# Fitting a minibinder to a terminase small subunit

A threonine sits in the first turn of a helix on this target, where its hydroxyl and the exposed backbone beside it can offer hydrogen bonds to a partner. The protein is a terminase small subunit from unclassified Caldilineaceae, and its partner here was a 92-residue minibinder. All structures and effects on binding were computed with a model, not measured.

Target sequence: MTETASPKPWEQQPDEPPEWYDRFHIYLNLGPSRSLTAAYRAWADSKGNPSKTASNRYNKWNWVERALAYDQATREEKAAFEAAREAEARERRLRRLEKIIEDSAAALDTADLKNLSPQEARALLPSLRLLFSSAVELQRRELQSAPASGHVPAASGWPELDPEIEKILDMYADEEIADSE

Starting binder: MSNEIKDAFYDFFQMLDYKGLDKDPEIRKKVKELKRYMKKGDAKKSAETAAEIIKLLKEKGADSKVIQLLEVQLYPQMKKNPEMARVLEENQ

This is the structural model for those sequences.
């Protein structure tokens, strides 16, 4: 037999009617400042307040908890994506440093073989040696730094509220409302 | 008081009703007071009364998970109003 059976909180739940799942997604897509009332106006094409029946369904299907879990997972995915981008950038820097080290070392070897004039040696060798030693030092510093990590413990199953969620809600209430796009 | 804040209070009342939390006489009285302050447009008293309802629910042993859900529905929206934000800071 396969694999995990439990859907994520933001996925369709067992016995959840498809029309209410679609409405949940309207609620979810409103972002962290969401409300049932705003979602209701969107799906019911209404300016009124949700009926008691609609409110009971919203609460029955735990829309608040499921949306909080989605917000947490989305933040974790963003952090992981940024860490992966930083790790790729670090790898590119290490490859460039290795090439600089190789090329400068080869240039120094070639200069030894070509019998440079005293004037050429004074102009070239100190610069090449500085380039080589600087690249080696930069490479050493890169290797000593830890690669970025985007791992944040993912919520499993339904979320339990904690101080981190409260901090995120405070942050989103300020920054997402002031979105300048 | 903005429509978004009024919507958050409406959702708050609906969750209290769904969970049966407003069947307690003290909570019911405070909910009626809150609705009156909201109708009058008294942002400070509305925020104070909402915080008192949450405090009473905690004192009466309501499920802490449900209390947290009530808070996360309401408090971020209340923070958008300066008067309500000050009340929330005072109540921690």
């Amino acid at each position: 037999m396969t694999e995990t059976a439990s859907p994520k909180p933001w996925e369709q739940q067992p016995d959840e009617p498809p029309e209410w799942y679609d409405r949940f997604h309207i609620y979810l897509n409103l972002g962290p400042s969401r409300s049932l009332t705003a979602a209701y106006r969107a799906w019911a094409d209404s300016k009124g307040n949700p009926s008691k029946t609609a409110s009971n369904r919203y609460n029955k299907w735990n829309w608040v908890e499921r949306a909080l879990a989605y917000d947490q997972a989305t933040r974790e995915e963003k952090a992981a994506f940024e860490a992966a981008r930083e790790a790729e950038a670090r790898e590119r820097r290490l490859r460039r440093l290795e090439k600089i080290i190789e090329d400068s070392a080869a240039a120094l070897d070639t200069a030894d073989l070509k019998n440079l004039s005293p004037q050429e040696a004074r102009a070239l060798l100190p610069s090449l040696r500085l380039l080589f030693s600087s690249a080696v030092e930069l490479q050493r510093r890169e290797l000593q730094s830890a690669p970025a990590s985007g791992h944040v413990p993912a919520a499993s199953g339904w979320p339990e509220l904690d101080p981190e969620i409260e901090k995120i809600l405070d942050m989103y209430a300020d920054e997402e409302i002031a979105d300048s796009e | 008081m903005s429509n978004e804040i009024k919507d958050a209070f409406y959702d708050f009342f609906q969750m209290l009703d769904y969970k049966g939390l407003d069947k307690d006489p003290e909570i019911r009285k405070k909910v009626k007071e809150l609705k009156r302050y909201m109708k009058k447009g008294d942002a400070k008293k509305s925020a104070e009364t909402a915080a008192e309802i949450i405090k009473l629910l905690k004192e009466k042993g309501a499920d802490s998970k449900v209390i947290q859900l009530l808070e996360v529905q309401l408090y971020p929206q209340m923070k958008k109003n300066p008067e309500m934000a000050r009340v929330l800071e005072e109540n921690q």

The binder met the target with its first and fourth helices. Helix 1 ran past target T37 and the loop holding N49 and P50, while helix 4 reached target S33, Y58, V64, E65 and L68. Each step mutated the template, meaning the best design so far.

## Step 1: Y10->Q/D11->E/L69->W

In helix 1, binder Y10 lay against target N49 and P50, and D11 hydrogen-bonded to target L36 and T37. In helix 4, L69 rested on target E65. Mutating all three was predicted to weaken binding greatly, and the starting design remained the template.

No reliable binding pose emerged, and the loss could not be assigned to any one mutation.

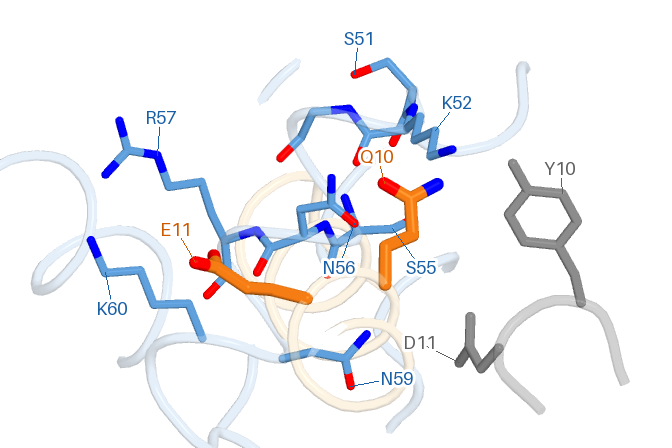
Y10->Q/D11->E laid onto the earlier pose near target K52, S55 and N56, with old side chains in gray, new ones in orange and target residues in blue. Only one of the repeated predictions is pictured each time, with dashes for its possible hydrogen bonds; the discussion ignores those that don't recur across predictions.

## Step 2: Y10->N

Besides covering target N49 and P50, binder Y10 formed a hydrogen bond to the P50 backbone. With asparagine in its place, the modelled interaction got much weaker, so the mutation was dropped.

The binder could not be placed with confidence. This template may have relied on the aromatic ring lying against proline, a common favorable pairing.

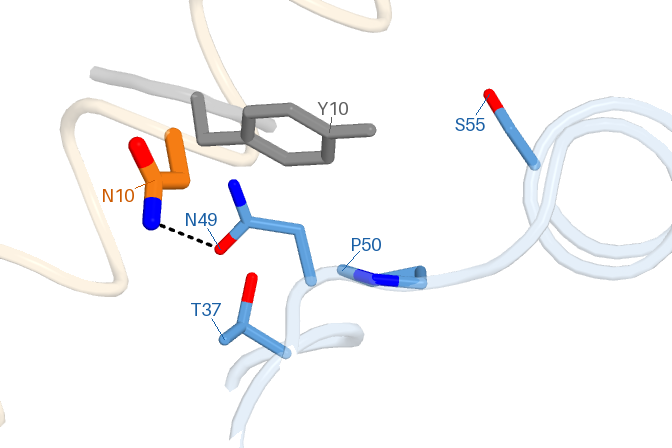
Y10->N beside target T37, N49, P50 and S55.

## Step 3: N3->Q

Binder N3, near the beginning of helix 1, had no consistent contact with the target. Lengthening it to glutamine increased predicted affinity, and this variant became the template.

Q3 only grazed target R41, while binder K80 lost its hydrogen bond to target S33. These contacts did not clearly explain the gain, though glutamine generally suits a helix better than asparagine.

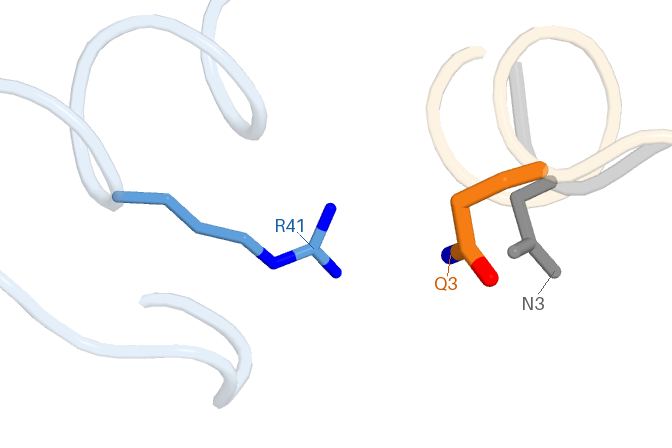
N3->Q beside target R41.

## Step 4: Y10->N

With Q3 in the template, asparagine again replaced the tyrosine lying on target N49 and P50. The predicted effect was negative, and Y10 stayed.

This time there was a pose to inspect. N10 hydrogen-bonded to target T37 and touched N49, binder D11 gained contact with target S35, and binder K80 recovered its bond to target S33. Losing the P50 contact probably outweighed these additions.

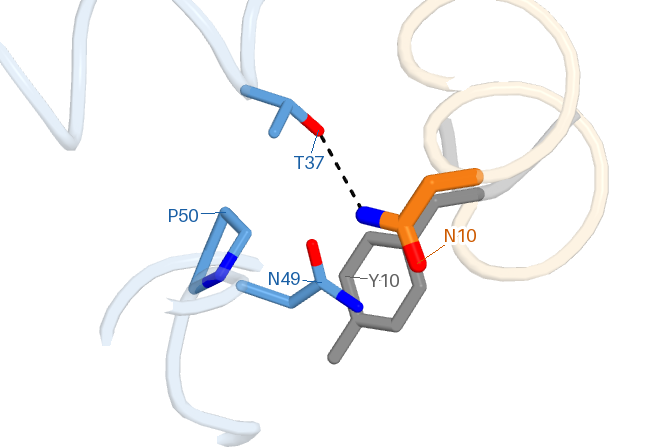
Y10->N with target T37, N49 and P50.

## Step 5: M15->Q

Binder M15, in helix 1, only brushed target N59 and V64. Changing it to glutamine sharply decreased predicted affinity, and the template was unchanged.

Q15 made a hydrogen bond to target N59, but the binder adopted a different pose. The new bond may have come at the expense of the fit elsewhere.

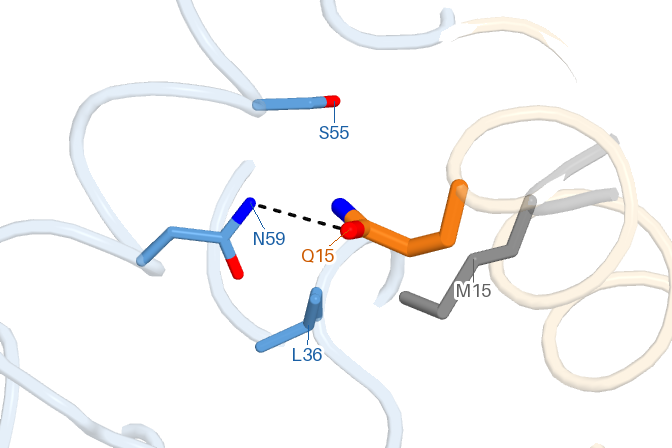
M15->Q near target L36, S55 and N59, with the old binder laid onto the new pose.

## Step 6: Y10->I

Isoleucine replaced binder Y10, exchanging the ring on target N49 and P50 for a branched hydrocarbon. The modelled interaction became far weaker, and the variant was set aside.

No dependable pose was found. Hydrophobicity alone seemed insufficient here, perhaps because isoleucine lacks both tyrosine's reach and its hydroxyl.

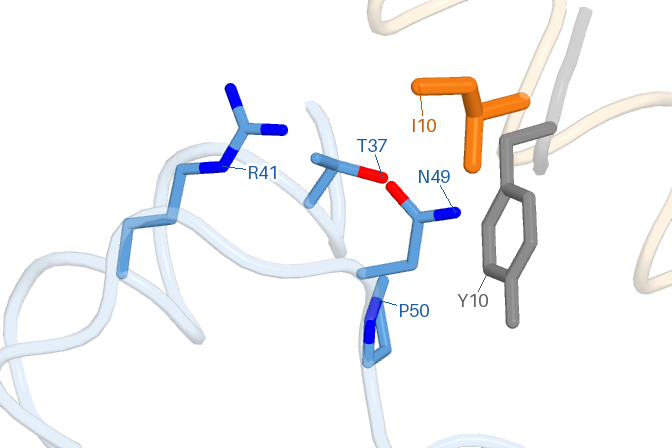
Y10->I among target T37, R41, N49 and P50.

## Step 7: Y10->W

Tryptophan put a larger aromatic group where binder Y10 had met the target's N49 and P50 loop. Its predicted effect was strongly negative, so the template kept tyrosine.

The binder's placement was again uncertain. A bulkier ring with a differently positioned hydrogen-bond donor probably could not reproduce tyrosine's fit.

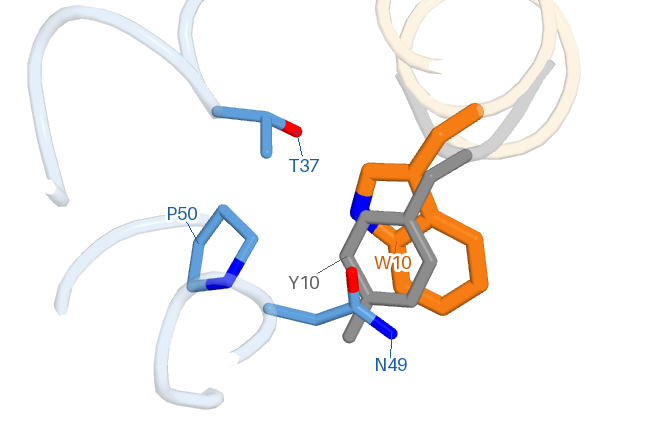
Y10->W next to target T37, N49 and P50.

## Step 8: Q14->L

Binder Q14, one helical turn beyond Y10, rested against target S55. Substituting leucine was predicted to weaken binding substantially, and it was not kept.

L14 made only glancing contact with target P50, S55 and N59, although binder D11 picked up target S35. The shorter, branched side chain may have been unable to settle against any of its neighbors.

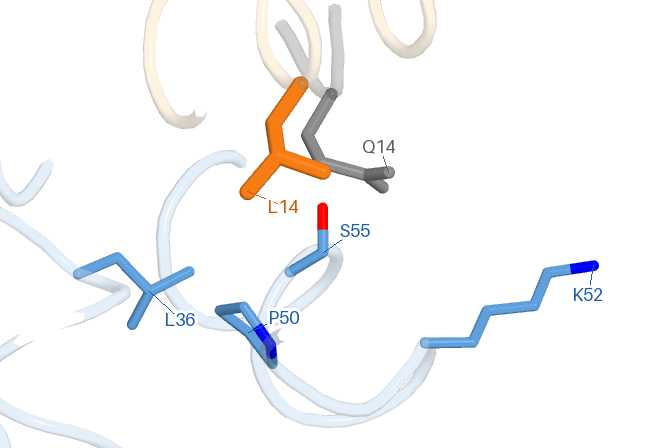
Q14->L with target L36, P50, K52 and S55.

## Step 9: M38->I

Binder M38 sat in helix 2 and made no lasting contact with the target. With isoleucine there, the modelled interaction got stronger, and I38 joined Q3 in the template.

I38 had no steady target contact either, so the interface offered no explanation. An indirect effect on the binder's own packing was one possibility.

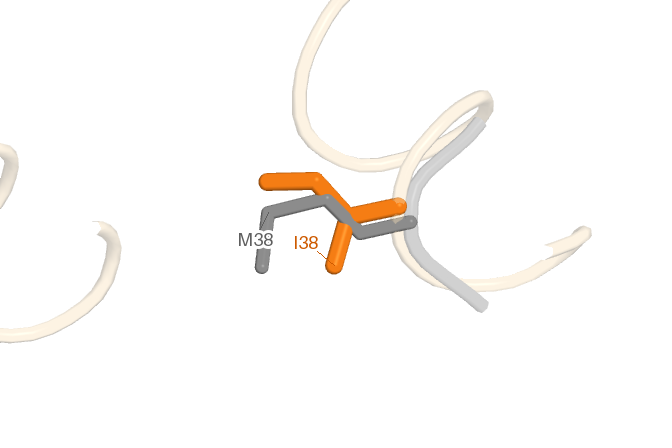
M38->I, with no target residue close enough to be drawn.

## Step 10: D11->E

Binder D11 lay against target L36 and hydrogen-bonded to the backbone of L36 and T37, as well as to the T37 side chain. Glutamate preserved its charge and added one carbon. Predicted affinity decreased steeply, and aspartate was retained.

There was no trustworthy pose. Aspartate is well suited to capping the free backbone NH groups at the start of a helix, and glutamate probably overshot that geometry. The same mutation may have contributed to the loss in step 1.

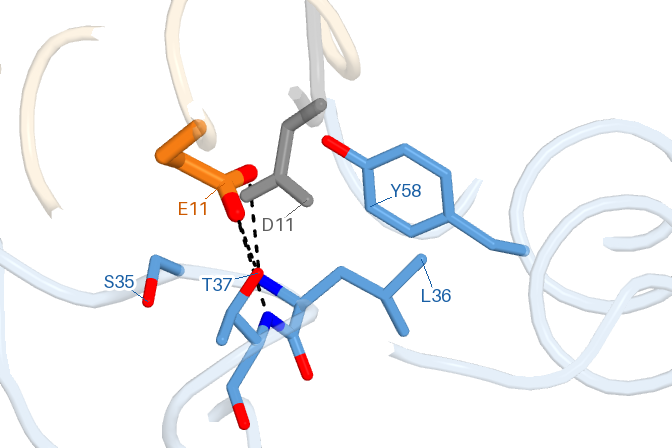
D11->E beside target S35, L36, T37 and Y58.

## Step 11: D11->Y

Tyrosine replaced the binder's small carboxylate at target L36 and T37 with a large, neutral ring. This was predicted to weaken binding severely, leaving the template as it was.

The complex had no well-defined arrangement. A hydroxyl on a bulky ring was probably a poor substitute for a compact, charged acceptor.

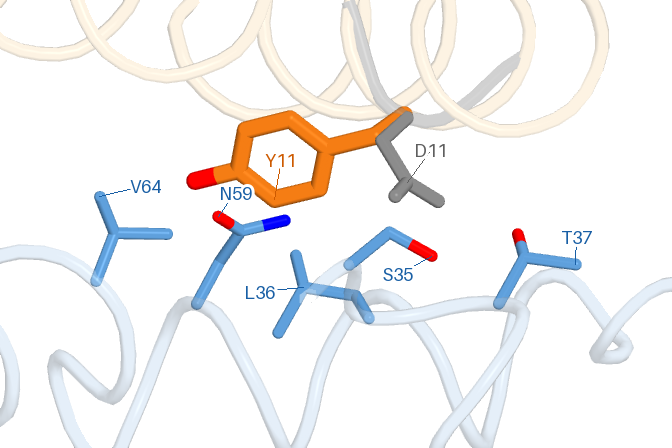
D11->Y laid onto the earlier pose, near target S35, L36, T37, N59 and V64.

## Step 12: Y10->S/D11->F/M15->V

Three helix 1 residues changed together: Y10 at target N49 and P50, D11 at target L36 and T37, and M15, which skimmed target N59 and V64. The modelled interaction got far weaker, and none was carried forward.

No credible pose remained. Phenylalanine's side chain cannot make aspartate's hydrogen bonds, but its share of the loss could not be separated from the others.

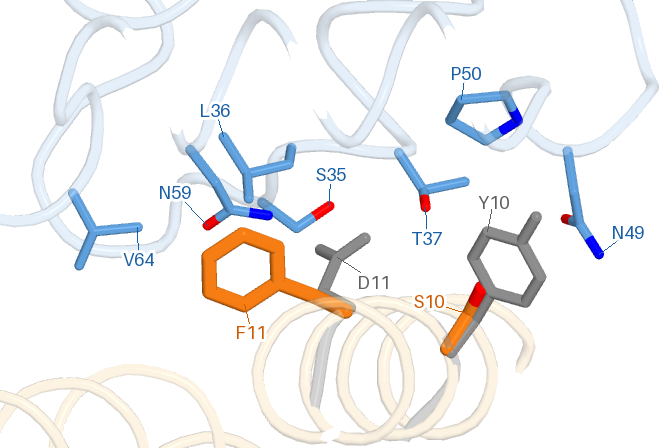
Y10->S/D11->F laid onto the earlier pose, near target L36, T37, N49 and P50.

## Step 13: Y18->E

Binder Y18, farther along helix 1, lay across target N56 and N59. Replacing it with glutamate had a large negative predicted effect, so Y18 stayed.

The variant could not be positioned reliably. Although both target residues are polar, they seemed to favor a broad ring to lie against over a flexible, charged side chain.

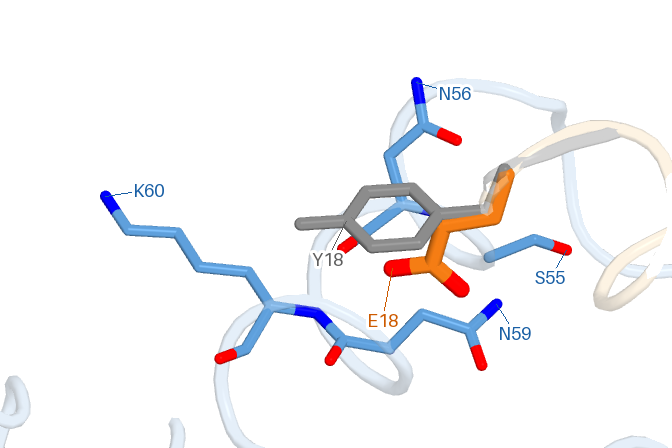
Y18->E laid onto the earlier pose, beside target S55, N56, N59 and K60.

## Step 14: Y10->S

Serine kept a hydroxyl at binder position 10 but removed the ring that had covered target N49 and P50. Predicted affinity fell by a wide margin, and the template stood.

S10 hydrogen-bonded to target T37. Elsewhere, binder D11 gained target S35 and binder Q14 lost target S55. In helix 4, Q73 traded contact with target V64 for a bond to Y58, and Q77 touched target S33 without bonding to its backbone. As in step 4, a bond to T37 apparently did not make up for leaving P50.

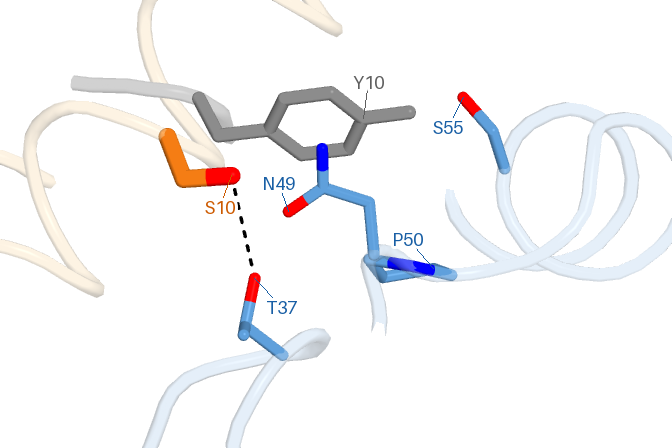
Y10->S with target T37, N49, P50 and S55.

## Step 15: Y10->N/Q14->M/M15->Q

These mutations replaced binder Y10 on target N49 and P50, Q14 on target S55, and M15 at the edge of target N59 and V64. Together they were predicted to strengthen binding, and all three entered the template.

The pose shifted. N10 hydrogen-bonded to target T37 and N49, M14 settled against target P50, and Q15 lay on target Y58 while bonding to N59. Binder E4 and D11 gained contact with target S33 and S35, respectively, and binder Q73 bonded to target Y58. Binder K65 lost its salt bridge to target E65, and binder Q77 its bond to the target S33 backbone.

Y10->N and M15->Q had each lowered predicted affinity alone on earlier templates. Methionine plausibly took over the packing against P50, freeing the amides to form useful hydrogen bonds. Q14->M was never tested alone, however, so the credit belonged to the combination.

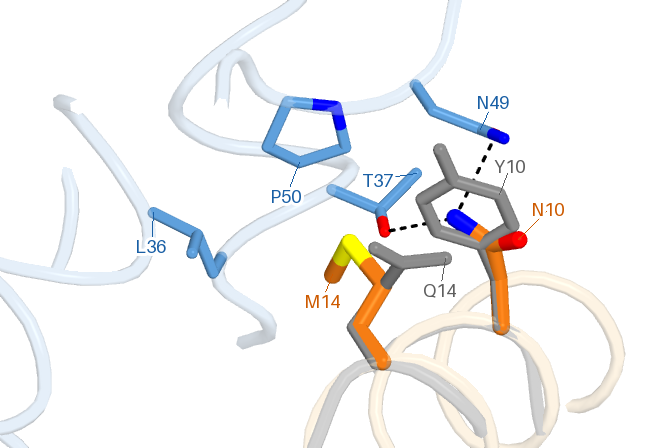
Y10->N/Q14->M near target L36, T37, N49 and P50, with the old binder laid onto the new pose.

## The resulting design and what the target favored

The best design carried N3->Q/Y10->N/Q14->M/M15->Q/M38->I. Its interface was modelled with confidence, and its predicted binding was far stronger than at the start.

Final binder: MSQEIKDAFNDFFMQLDYKGLDKDPEIRKKVKELKRYIKKGDAKKSAETAAEIIKLLKEKGADSKVIQLLEVQLYPQMKKNPEMARVLEENQ

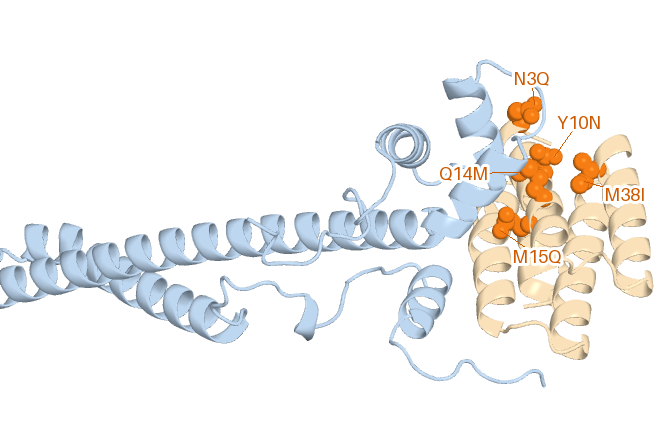
The final complex, with the target in pale blue, the binder in pale orange and side chains that differ from the start as orange spheres.

The predictions favored a short, acidic aspartate at binder position 11, facing target L36 and T37, and tyrosine at position 18 against target N59. They also appeared to favor nonpolar cover for target P50, supplied by either Y10 or M14. The best arrangement paired that flexible methionine with hydrogen-bonding amides at positions 10 and 15. Binder Q3 and I38 were preferred too, for reasons the contacts left unclear.

Around this core, binder D7 formed a salt bridge with target R41. Helix 4 added packing through L69 and V72 and hydrogen bonds through Q73, Q77 and K80, though none of these positions was mutated alone.

The predictions argued against longer or aromatic residues at binder position 11, glutamate at 18, and leucine at 14 or glutamine at 15 as lone changes. They also disfavored replacing Y10 on its own, suggesting that positions 10, 14 and 15 are best designed together.